Scientist: The target is a tetratricopeptide repeat protein from Phycisphaerae: MSNASDRLTKLQAMLERQPGDTFTLYAIGLEYKKAGDHERAIEHLDKVIQFDPGYCYAYYQKGQILETVGDIDAAKTVYQAGIASARAKGDAHALSELQGALQMIE

The starting antibody Fv, with heavy (HC) and light (LC) chains each numbered sequentially, is: VH: EVQLQQSGAELVRPGASVKLSCKASGYTFTSLSMHWVKQTPVHGLEWIGAIDPKDGKTVYNQKFKGKATLTADISSTTAYMELRSLTSEDSAVYFCISHNGPLGLDYWGQGTTLTVSS VL: DIVMTQSPSSLAVSAGEKVTLSCKSSQSVLDSELKENFLAWYQQKPGLSPTLLIYWVDMQFSGVPDRFTGSGSGTDFTLTITSVQAEDLAVYYCKQYNKKHTFGGGTKLEIK

Colleague: All structures and binding effects here come from computation, not experiment.

Scientist: What do HC Leu103Ser and LC Leu34Ser do together?

Colleague: The variant ranks far worse, with no reliable pose. HC Leu103 normally rests against target Met14 and Phe23, while LC Leu34 makes a backbone hydrogen bond to target Lys10. Serine offers little hydrophobic surface, a plausible cost, though neither substitution is isolated.

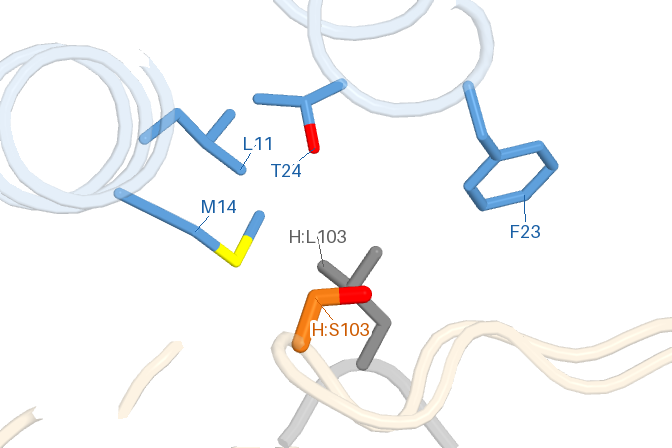
HC Leu103Ser near target Met14 and Phe23, with the old side chain gray, the new one orange and target residues blue. Only one of the repeated predictions is pictured each time, with dashes for its possible hydrogen bonds; only those that persist from model to model count as bonds in the text.

Scientist: And HC Leu105Phe with LC Glu36Asp?

Colleague: The modelled interface deteriorates sharply, leaving placement uncertain. In the incumbent, HC Leu105 touches target Phe23, and LC Glu36 forms salt bridges with target Arg7 and Lys10. The shorter aspartate may not reach them.

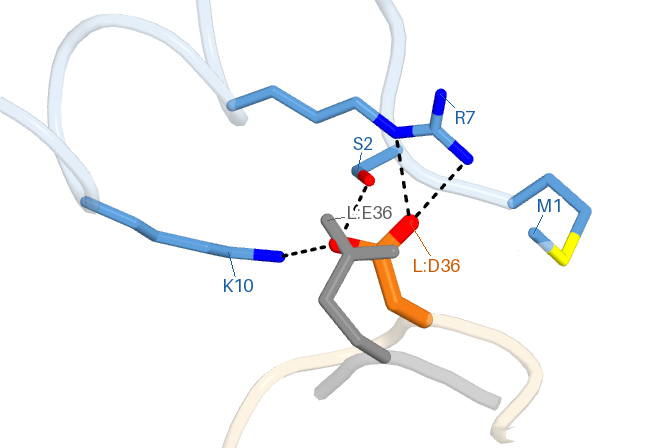
LC Glu36Asp near target Ser2, Arg7 and Lys10.

Scientist: What about LC Leu34Gly and Ser62Arg?

Colleague: That is a much poorer predicted binder, without a dependable pose. Glycine could loosen the loop that bonds to target Lys10, or arginine could crowd the spot where serine meets target Tyr26.

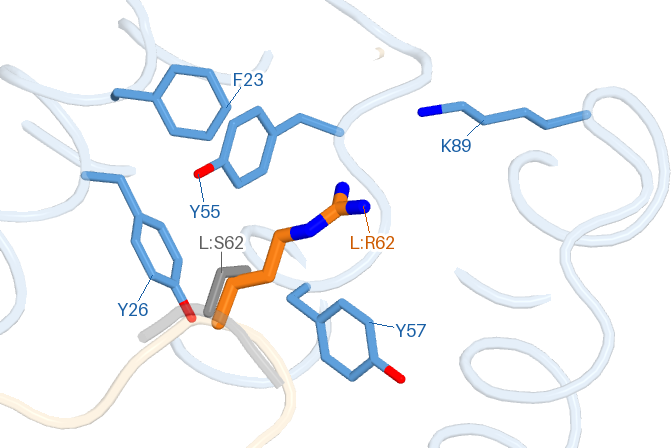
LC Ser62Arg near target Tyr26, Tyr55 and Tyr57.

Scientist: How does LC Lys35Glu fare?

Colleague: It is predicted to be tolerated, ranking about level, so the incumbent stays. The hydrogen bond to target Lys10 persists. It involves the backbone, which may explain why reversing the charge matters so little.

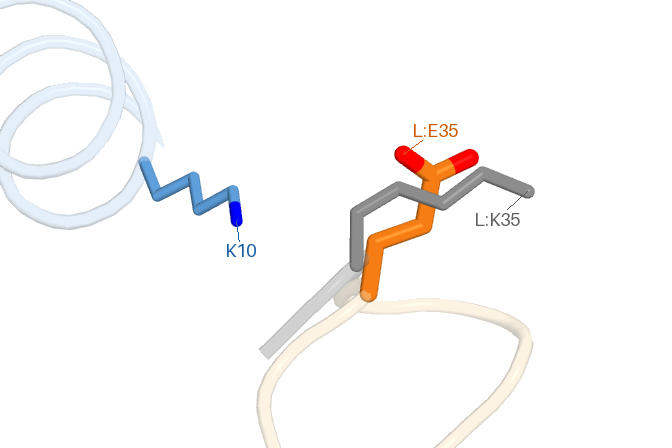
LC Lys35Glu beside target Lys10.

Scientist: And LC Lys35Asp with Phe61Val?

Colleague: They are far inferior by the score, and no trustworthy pose emerges. Since position 35 accepts an acid, I suspect valine, which is smaller than the ring lying against target Phe23. Aspartate isn't cleared, though.

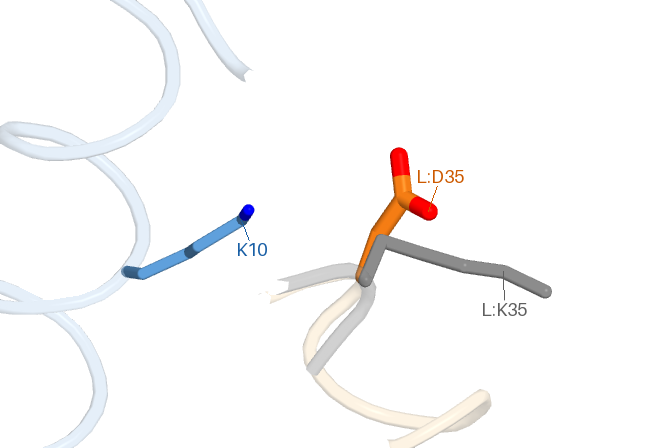
LC Lys35Asp beside target Lys10.

Scientist: What happens with HC Tyr107Phe?

Colleague: It ranks better and becomes the incumbent. The tyrosine has no consistent target contact, whereas phenylalanine packs against target Phe23. Removing the hydroxyl probably suits that nonpolar neighbor, even though LC Glu36 loses its packing against target Arg7.

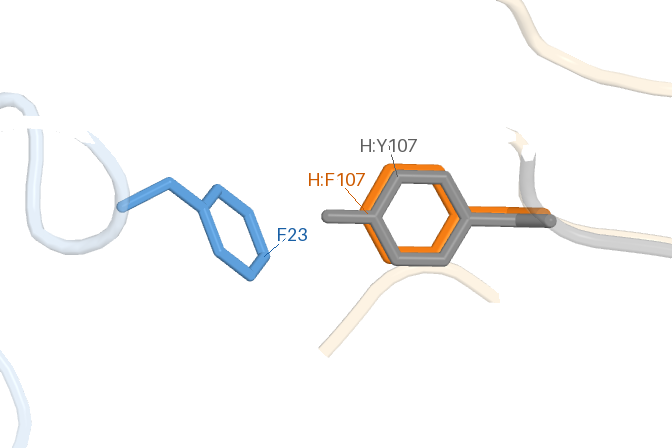
HC Tyr107Phe beside target Phe23.

Scientist: What of LC Tyr55Trp and Met59Asp?

Colleague: The pair is predicted to be very damaging, with no credible pose. LC Tyr55 only grazes target Ala27, but LC Met59 lies against target Arg7 and Glu31. Aspartate might repel that glutamate, or tryptophan might be too bulky.

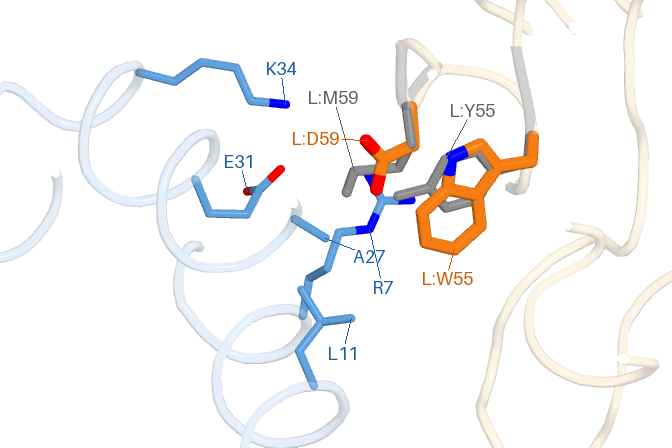
LC Met59Asp and Tyr55Trp, overlaid on the earlier design's pose, near target Arg7, Ala27 and Glu31.

Scientist: Suppose HC Leu105Ile accompanies LC Lys35Glu?

Colleague: The modelled interface improves, and both carry forward. Isoleucine still meets target Phe23, glutamate keeps the backbone bond to target Lys10, and LC Ser62 gains a hydrogen bond to target Tyr55. The glutamate's earlier neutrality hints that isoleucine's shape helps, but the background has since changed.

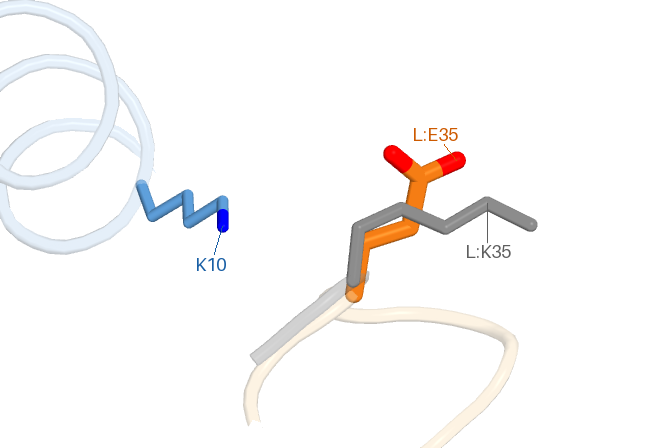
LC Lys35Glu next to target Lys10.

Scientist: How about LC Tyr55Leu and Asp58His?

Colleague: They rank far worse, and the pose is unresolved. LC Asp58 forms a salt bridge with target Arg7, which a mostly neutral histidine is unlikely to replace. Losing the framework ring near target Ala27 may also matter.

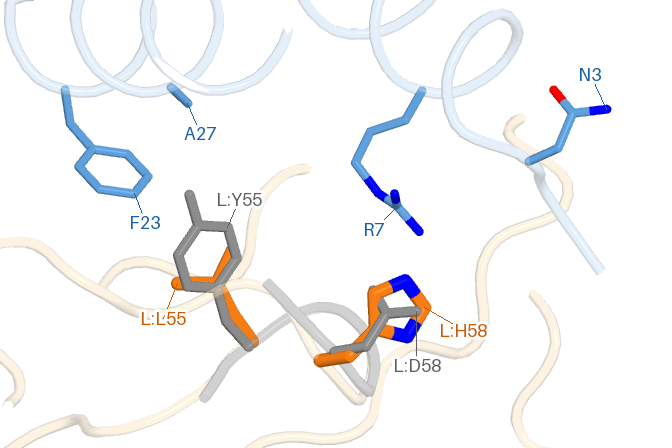
LC Asp58His and Tyr55Leu near target Arg7 and Ala27.

Scientist: And HC Ile105Tyr?

Colleague: The ranking is essentially unchanged, so isoleucine stays. Tyrosine keeps the contact with target Phe23 and adds a hydrogen bond to target Asp21, but HC Leu103 loses its packing on Phe23, perhaps cancelling the gain. A ring evidently fits here, which casts more suspicion on LC Glu36Asp in the earlier pair.

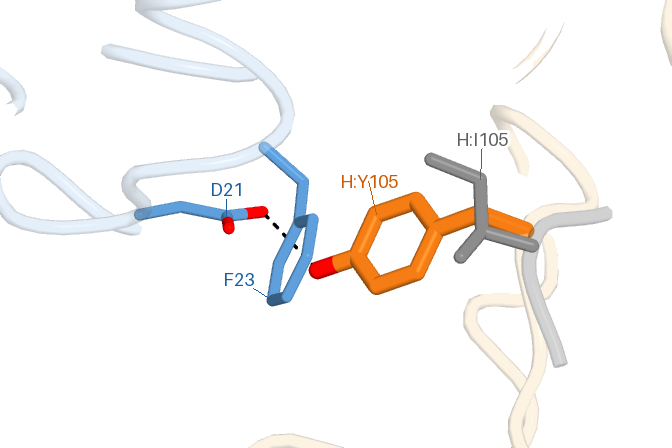
HC Ile105Tyr near target Asp21 and Phe23.

Scientist: What do LC Tyr55Phe and Asp58Tyr give?

Colleague: A much poorer predicted binder, whose placement is unreliable. The charge facing target Arg7 is again removed. That seems likelier to hurt than losing a hydroxyl near target Ala27, but the two remain confounded.

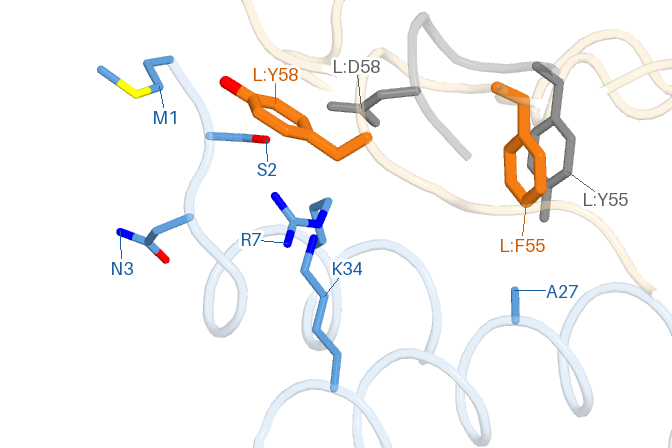
LC Asp58Tyr and Tyr55Phe near target Arg7 and Ala27.

Scientist: And LC Phe61Leu alone?

Colleague: It ranks far worse. Leucine fails to maintain the ring's contact with target Phe23, and LC Ser62 loses its hydrogen bond to target Tyr55 while gaining contact with target Tyr57. With the valine result, this suggests smaller aliphatic residues fill the space poorly.

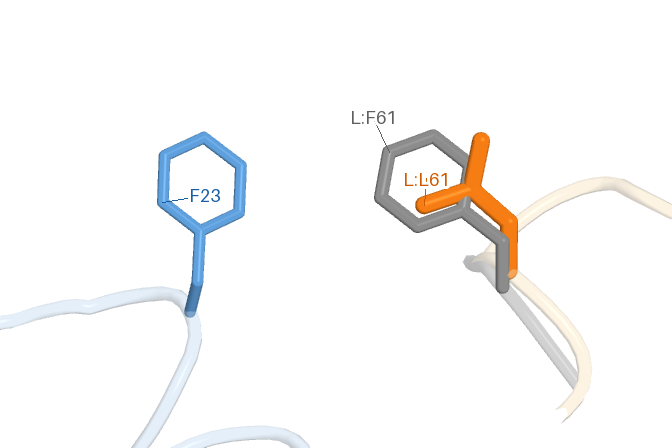
LC Phe61Leu beside target Phe23.

Scientist: What about HC Asn100Lys with LC Ser62Met?

Colleague: This variant is superior by the score and takes over as incumbent. Asparagine only brushes target Asp21, whereas lysine forms a salt bridge with it, hydrogen-bonds to target Gln18 and touches target Phe23. Methionine gives up serine's hydrogen bond but extends the packing from target Tyr26 and Tyr55 to Tyr57. Either could drive the gain. LC Phe61 also loses contact with target Phe23, so that contact alone may not explain the leucine result.

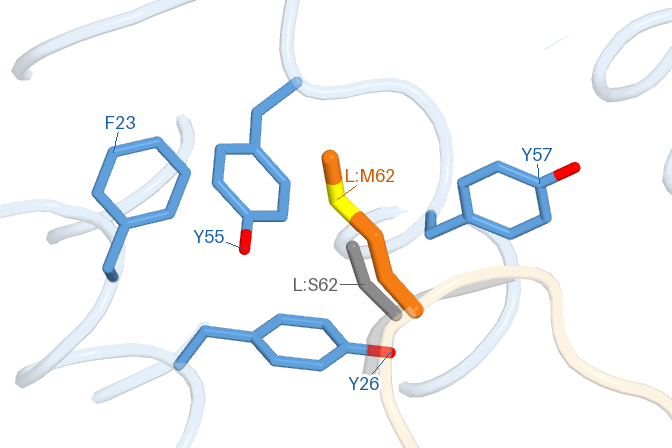
LC Ser62Met near target Tyr26, Tyr55 and Tyr57.

Scientist: And HC Leu32Phe with Gly101Ile?

Colleague: Together they are predicted to be advantageous, and both are kept. Neither original residue touches the target consistently. The new ring reaches target Phe23, while HC Lys100 stops packing there. Isoleucine makes no lasting target contact, so the contacts don't explain any part it plays.

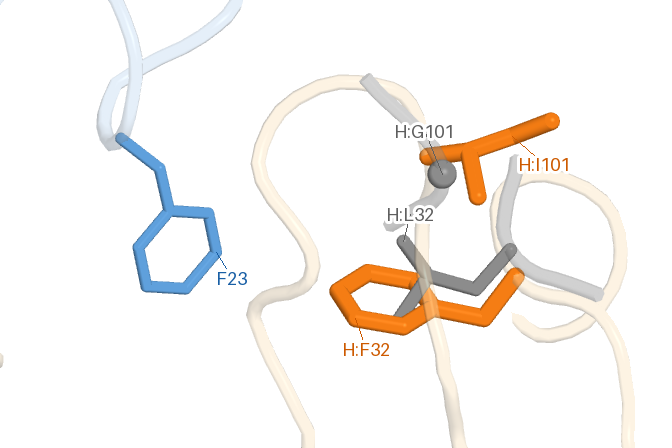
HC Leu32Phe and Gly101Ile with target Phe23.

Scientist: How do LC Trp56Glu and Asp58Glu compare?

Colleague: The modelled interface deteriorates greatly. Both glutamates form salt bridges with target Arg7, and Glu58 hydrogen-bonds to target Ser2. However, tryptophan's packing against target Arg7, Leu11 and Met14 disappears, along with its backbone bond to Arg7. Extra charge apparently cannot replace that broad surface.

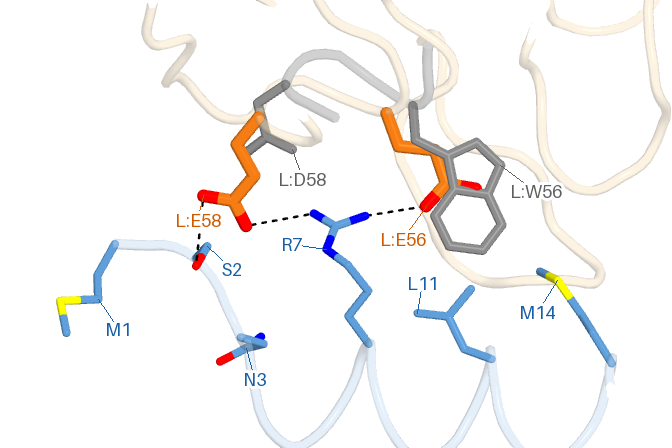
LC Trp56Glu and Asp58Glu near target Arg7, Leu11 and Met14.

Scientist: And LC Asp58Pro?

Colleague: It is far inferior by the score. The salt bridge to target Arg7 dwindles to a glancing contact, and LC Trp56 loses its backbone bond to that residue. Proline may distort the loop as well as removing the charge.

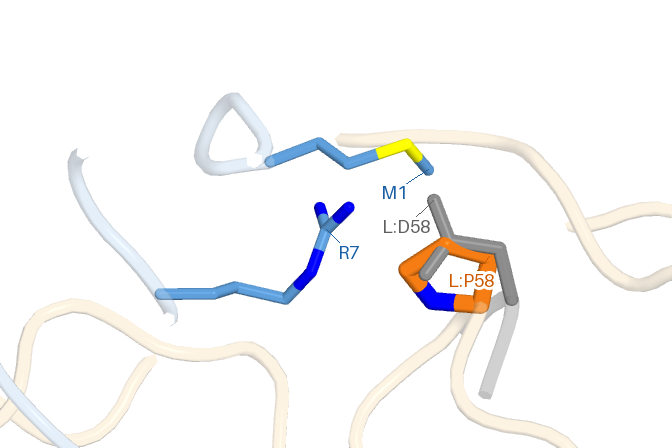
LC Asp58Pro near target Arg7.

Scientist: Which design comes out best overall?

Colleague: The one carrying HC Leu32Phe, Asn100Lys, Gly101Ile, Leu105Ile and Tyr107Phe, plus LC Lys35Glu and Ser62Met. It ranks far better than the start, with a confidently predicted interface: VH: EVQLQQSGAELVRPGASVKLSCKASGYTFTSFSMHWVKQTPVHGLEWIGAIDPKDGKTVYNQKFKGKATLTADISSTTAYMELRSLTSEDSAVYFCISHKIPLGIDFWGQGTTLTVSS VL: DIVMTQSPSSLAVSAGEKVTLSCKSSQSVLDSELEENFLAWYQQKPGLSPTLLIYWVDMQFMGVPDRFTGSGSGTDFTLTITSVQAEDLAVYYCKQYNKKHTFGGGTKLEIK

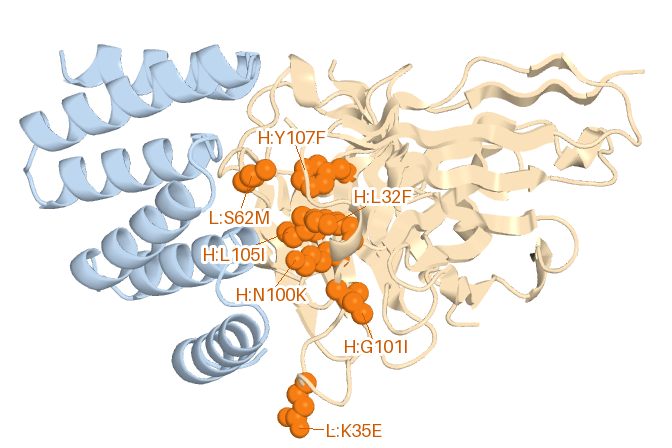
The final complex, with the target pale blue, the binder pale orange and changed side chains as orange spheres.

Scientist: What does this target want from a binder?

Colleague: The predictions favor hydrophobic side chains around target Phe23, supplied by HC Phe32, Leu103, Ile105 and Phe107, with LC Trp56 covering target Leu11 and Met14. They favor acids at LC 36 and 58, facing the target's basic Arg7 and Lys10 patch. HC Lys100 against target Asp21 and LC Met62 against the target's tyrosines look useful, though they only appear together. LC 35 accepts lysine or glutamate.

The predictions argue against shrinking LC Phe61, replacing LC Asp58, or trading hydrophobic packing for small polar or charged residues. Changes at LC Leu34, Glu36, Tyr55 and Met59 also warrant caution, although that evidence comes only from paired substitutions.